Interviewer: What surface does this minibinder cover on its target, a transaldolase from Eubacteriales?

The target: MDIYLDSANYEKITEYVEAYNIKGVTSNPTIIVKDKADILKLVEIVPKHKDLFVQVISDEVEGIITETKKLMSLSNNIIVKIPASPNGLKAIKLLKDEGIKTLATGIYSVQQAIMAANCGAAYVAPYVNRICDLEIDGVKAALEIQKTFRTNNTDCKVLAASFKNMMQVKELMINGIDAVTVSVDLMEKLIHNKNTDYAVKDFVTAWKNYTGNDTLCL

The starting binder: SVDYAALSDEEVIAAFKRLVENDDEADSPKAQALVKEAVEAYRHHPEFMERELGGDPNYQGLKSLVELLS

Modelled complex:
Amino acid sequence: MDIYLDSANYEKITEYVEAYNIKGVTSNPTIIVKDKADILKLVEIVPKHKDLFVQVISDEVEGIITETKKLMSLSNNIIVKIPASPNGLKAIKLLKDEGIKTLATGIYSVQQAIMAANCGAAYVAPYVNRICDLEIDGVKAALEIQKTFRTNNTDCKVLAASFKNMMQVKELMINGIDAVTVSVDLMEKLIHNKNTDYAVKDFVTAWKNYTGNDTLCL
Amino acid sequence: SVDYAALSDEEVIAAFKRLVENDDEADSPKAQALVKEAVEAYRHHPEFMERELGGDPNYQGLKSLVELLS
């Protein structure tokens, strides 16, 4: 299972991606704007052995293809995200015919994911919490997509996105989802636990009280 | 269809403000639509956007998207 950071925050990317063996970074236009990011700087700071997902803006087939090739020219570790609209699916198919790996994003149903994979997407990104906003079980939908791909020997990975809480992420992880991408706030909850911090503090305190030292001093 | 070339200066600034003031989650359809609207406004009014917003930190992401993907 691969874990991605869904952010364009340079400081958090630099802090987390190498140190915790994060597979890479995912972005979208809204994240780029909210994090006040420069895409060229983002390309510079993400390690070249890590994946960098960047989303196209155009909703026209030719524009999507042009933007994809422009983004790919920046670095070999870029994988382009394309919304799974009718034109997005056409563009994914044309790019697959050229041997170009893409991610189909904005997936809201199992059927849409199947069609994106049929068009040659290497990844599909179900919007787990946004599916839940439609009163559909988004965690179940993401797992059903992956089960379908496994059952049919489909060469496409599920990179689950759009999470409101750790419960959604945990349920996917324990059921063996291919990949998740999580916000900085959720990444910090994967790394930190207050009870672990308290236990560590108590162990150090107990050791100090017994030995007079705050290290093993062997 | 919106004729982005015909937007007034006020309408171009309004598109930017709607984007910056939006607090919806990044994966929302509304947030994505606001980005597309602002990108299209910029594509048709680049000198105005650069002159009026070039020093605003909130403009950096929009500028990057348009300049790279145009």

Designer: It covers the target's helix from Pro29 to Lys34, a hydrophobic patch including Ile39, Ile57, Leu71 and Leu74, and a polar area around Arg130. All structures and binding outcomes here are computed predictions, not measurements.

Interviewer: Q60Y replaces a glutamine in binder helix 4 that rests against target Lys36 and Asp38. Which way does affinity move?

Designer: Predicted affinity stays about level, so the start remains the working design. Tyrosine only grazes target Ala37, and rearranged hydrogen bonds elsewhere may compensate.

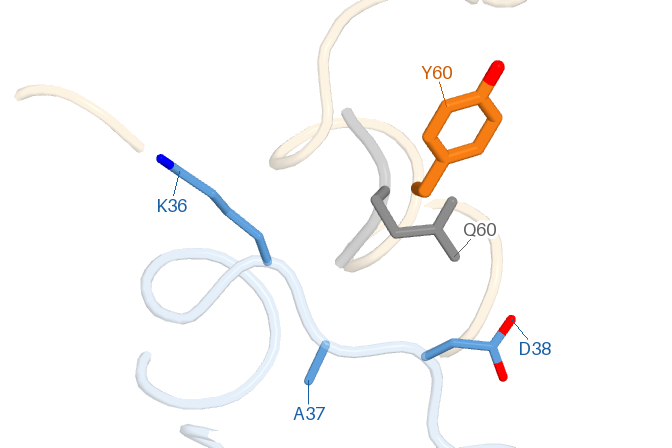
Q60Y, with the old side chain gray, the new one orange, and target Lys36, Ala37 and Asp38 blue. Only one of the repeated predictions is pictured each time, with dashes for its possible hydrogen bonds; only those that persist from model to model count as bonds in the text.

Interviewer: V35L lengthens a helix 2 valine touching target Pro29 and Thr30. True or false: binding suffers.

Designer: False; predicted binding improves, and this becomes the working design. Leucine keeps only Pro29, but binder Asn58 gains hydrogen bonds to the backbone of target Val33 and Lys34, and binder Leu62 meets Val33. Leucine may seat the binder better.

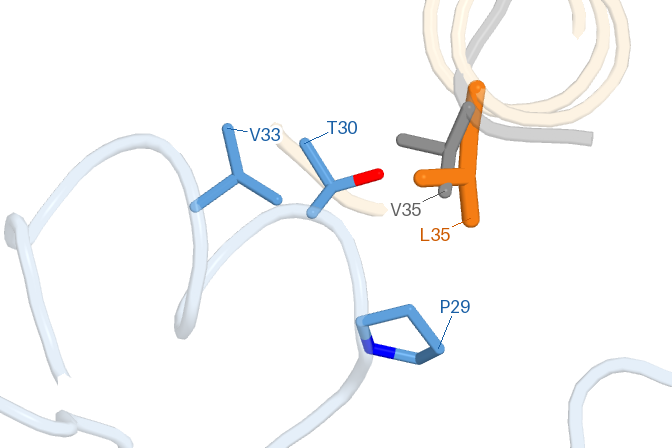
V35L beside target Pro29, Thr30 and Val33.

Interviewer: G61M/L69D alters helix 4, where the glycine skims target Ile32, Val33 and Ala37, and the leucine lies against target Ile57, Glu67 and Leu71. Could you say whether it attaches better?

Designer: No, it is predicted to attach far less well, and it cannot be placed reliably. Aspartate may be unwelcome beside hydrophobic residues and a glutamate, or methionine may crowd the target's helix; neither edit is isolated.

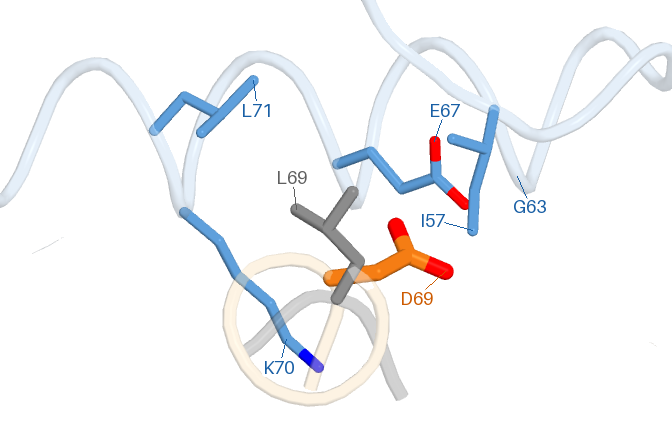
L69D laid onto the earlier design's pose, with target Ile57, Glu67, Lys70 and Leu71.

Interviewer: A6G/K17R changes a loop residue and a helix 1 residue, neither in lasting contact with the target. Does this mutant hold on more tightly?

Designer: Seemingly yes; its modelled grip tightens, and both edits join the working design. Neither new residue engages the target steadily, so the contacts don't explain the gain.

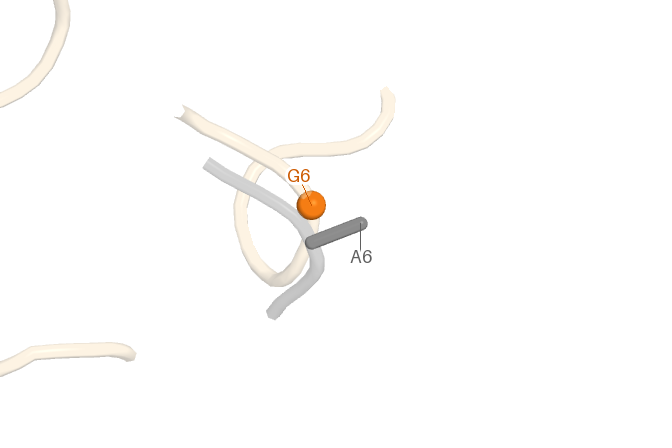
A6G, with no target residue near enough to draw.

Interviewer: L35Y puts tyrosine where the binder's leucine meets target Pro29. Where does affinity go?

Designer: Sharply downward in the prediction, with no dependable binding arrangement. Perhaps this largely nonpolar spot cannot accommodate a ring tipped with a hydroxyl, which needs a hydrogen-bond partner when buried.

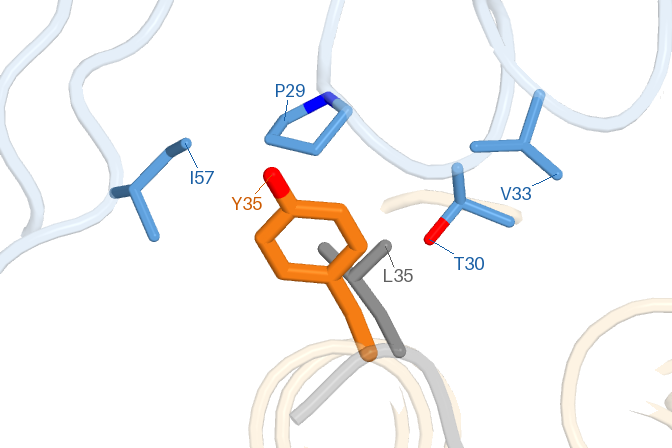
L35Y with target Pro29, Thr30, Val33 and Ile57.

Interviewer: D23V/E25K alters a binder loop, whose aspartate brushes target Lys34 and whose glutamate forms a salt bridge with target Arg130. True or false: it binds less well than the working design.

Designer: True, predicted binding is far weaker. Valine contacts target Val33 and Lys34, but lysine hardly reaches Arg130. Trading a salt bridge for like charges probably hurts, though the valine could contribute.

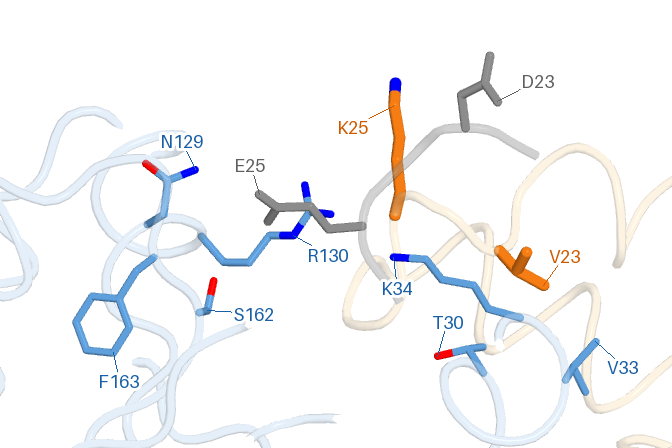
D23V/E25K near target Val33, Lys34, Arg130 and Ser162.

Interviewer: A31K replaces a helix 2 alanine that just reaches target Thr30. Would you say it attaches better?

Designer: No, computed attachment is much poorer. Lysine leans on Thr30, but binder Asn22 and Asn58 lose hydrogen bonds to target Lys34 and Val33, respectively. Other contacts form, so the longer side chain may push the binder into a poorer fit.

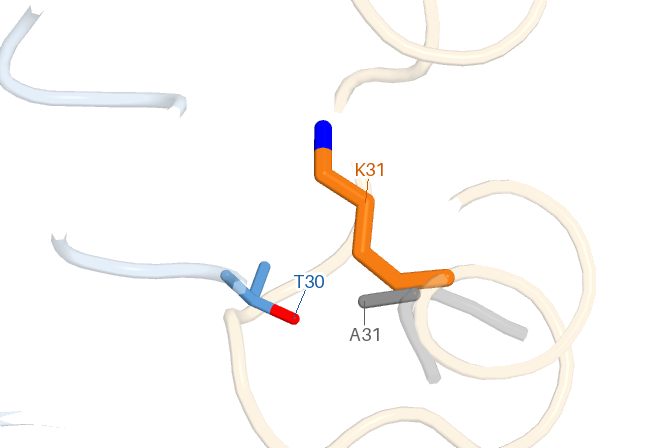
A31K next to target Thr30.

Interviewer: N58W replaces the helix 4 asparagine that bonds to the backbone of target Val33 and Lys34 and touches Lys36. Is the hold tighter?

Designer: Seemingly not; the predicted grip loosens greatly. Tryptophan lies along Lys34 and Lys36 and keeps the Lys34 bond, but loses the one to Val33. A compact amide probably suits this helix end better.

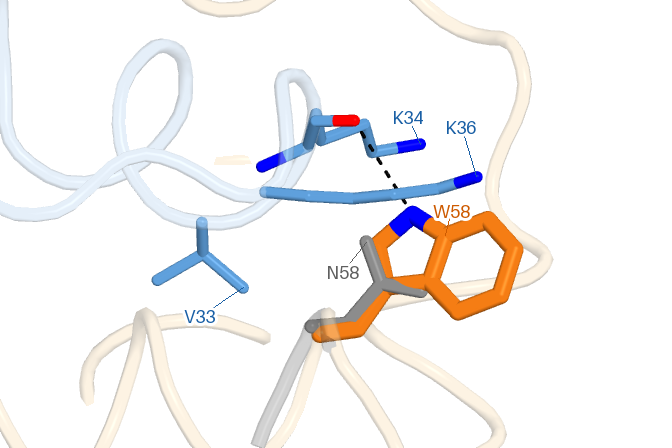
N58W with target Val33, Lys34 and Lys36.

Interviewer: L35F swaps the binder leucine on target Pro29 for phenylalanine. Which direction does affinity take?

Designer: Neither; it is predicted to stay put, so leucine remains. The ring touches target Pro29, Val33 and Ile57, while binder Val39 loses Ile57, possibly an even trade. Since phenylalanine fits, tyrosine's trouble likely lies in its hydroxyl.

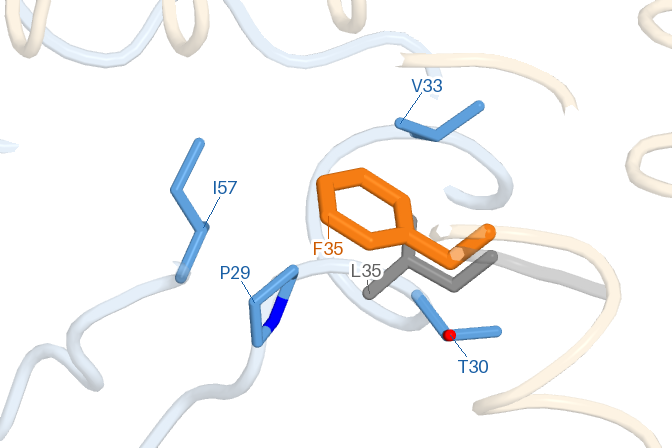
L35F among target Pro29, Thr30, Val33 and Ile57.

Interviewer: N58Y again replaces the binder asparagine bonded to target Val33 and Lys34. True or false: binding weakens.

Designer: True, it is expected to bind less well. Tyrosine rests on target Lys34 and Lys36 without those backbone hydrogen bonds, and packing apparently cannot replace them.

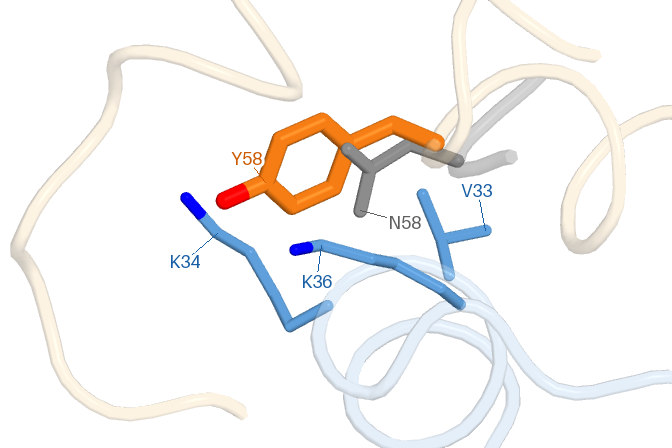
N58Y beside target Val33, Lys34 and Lys36.

Interviewer: S70E changes the binder's terminal serine, whose backbone hydrogen-bonds to target Lys70. Can you say whether attachment improves?

Designer: No, it is modelled about as before, and serine stays. Glutamate only brushes Lys70, while binder Glu25 gains a hydrogen bond to target Ser162. A chain end may be too mobile to hold a salt bridge.

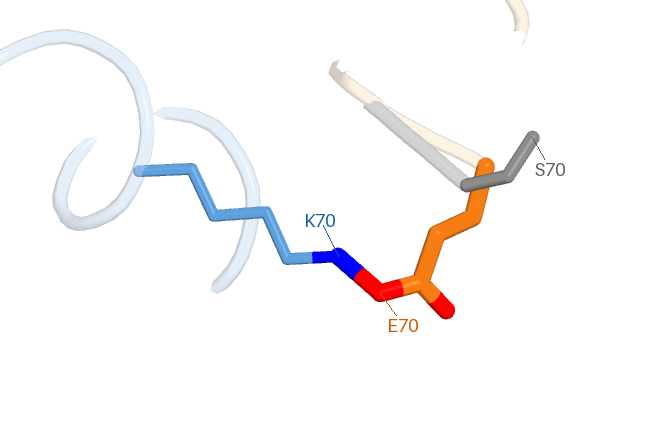
S70E near target Lys70.

Interviewer: L62E/L68T replaces helix 4 leucines, the first touching target Val33, the second target Ile39 and Leu74. Does this mutant grip harder?

Designer: Seemingly not; its computed grip is far looser. Glutamate still meets Val33 and threonine keeps Ile39, but the Leu74 contact goes, as does binder Glu25's salt bridge. Polar side chains probably cover these hydrophobic spots poorly, though either edit could dominate.

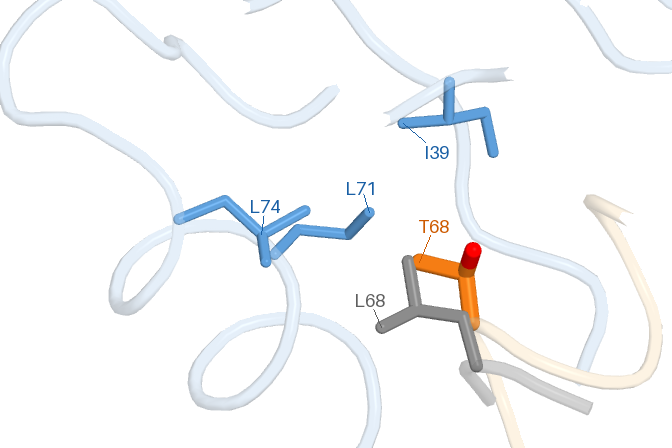
L68T with target Ile39, Leu71 and Leu74.

Interviewer: P29V replaces the binder's own Pro29, in helix 2, which grazes target Arg130. Which way does affinity go?

Designer: Steeply downward, by prediction. Valine makes no persistent target contact, and so small a contact change explains little. Proline's rigidity might help position the preceding binder loop.

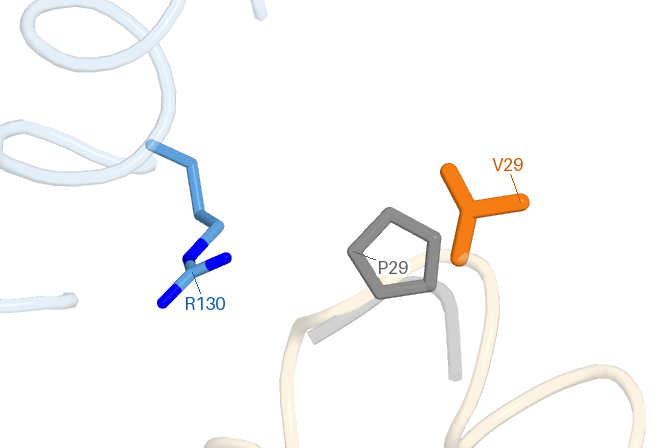
P29V near target Arg130.

Interviewer: N58V puts valine in place of the binder asparagine that bonds to target Val33 and Lys34. True or false: it no longer binds as well.

Designer: True, and the predicted loss is large. Valine touches target Val33 and Lys36, but its side chain cannot hydrogen-bond. Every replacement tried here loses the bond to Val33, which suggests that bond matters.

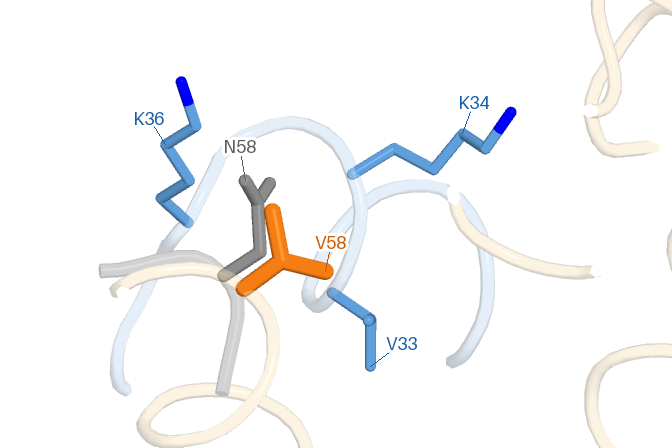
N58V against target Val33, Lys34 and Lys36.

Interviewer: A26S/L35V changes a loop alanine lying on target Thr30 and Ile31, and returns the leucine on target Pro29 to valine. Could you say whether it attaches better?

Designer: No, less well in the prediction. Serine keeps alanine's contacts and adds a hydrogen bond to target Asn28, while valine touches Pro29 and Thr30. Undoing V35L plausibly explains the loss; serine's own effect is unknown.

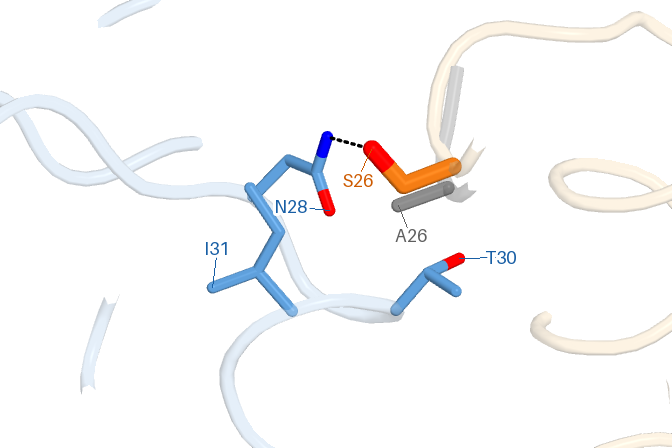
A26S with target Asn28, Thr30 and Ile31.

Interviewer: G61A adds a methyl to the helix 4 glycine skimming target Ile32, Val33 and Ala37. Does it hold more tightly?

Designer: Seemingly yes; the predicted hold strengthens, and the edit is kept. Alanine nestles against target Val33 and Lys36, although binder Ser64 loses contact with target Asp38 and Ile39. The methyl probably fills a small gap and may steady the helix.

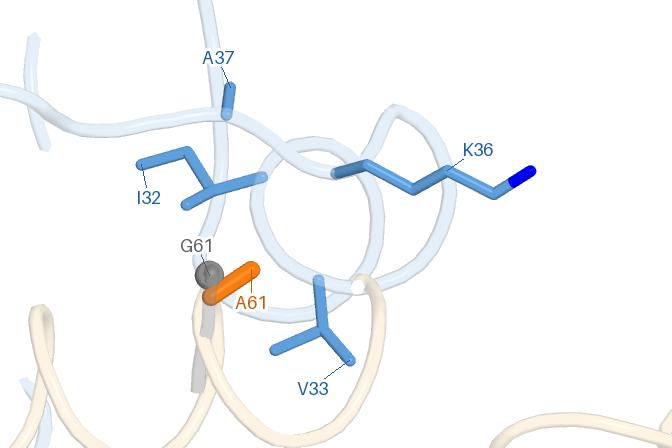
G61A beside target Ile32, Val33, Lys36 and Ala37.

Interviewer: Which design is best overall?

Designer: A6G/K17R/V35L/G61A, predicted to bind far better than the start, with a confidently modelled interface: SVDYAGLSDEEVIAAFRRLVENDDEADSPKAQALLKEAVEAYRHHPEFMERELGGDPNYQALKSLVELLS

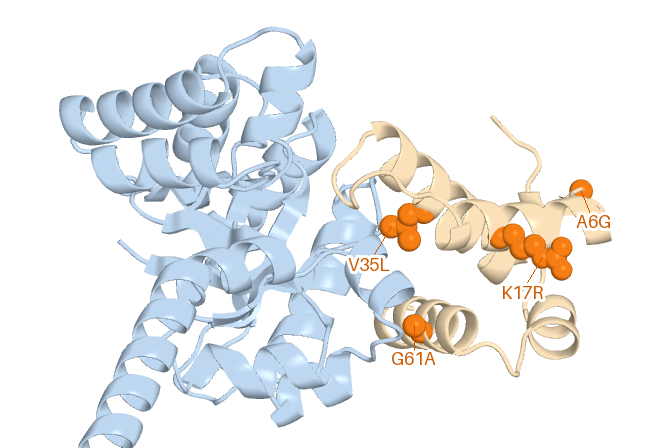
The final complex, with the target pale blue, the binder pale orange and the side chains changed from the start as orange spheres.

Interviewer: What does this target want from a binder?

Designer: The predictions favor nonpolar cover for target Pro29 and Val33, supplied by binder Leu19, Leu35, Ala61, Leu62 and Leu65, with phenylalanine tolerated at 35. Binder Leu68 and Leu69 cover the neighboring hydrophobic patch. For polar contacts, they favor binder Asn58 against the target's backbone, and acidic Glu25 and Asp27 facing target Arg130. They also favor keeping binder Pro29 and a small residue at 31.

They disfavor tyrosine at binder position 35, lysine at 31, and aromatics or valine at 58. Less certainly, because those edits come paired, they argue against reversing the charge at 25 or making the leucines at 62, 68 and 69 polar.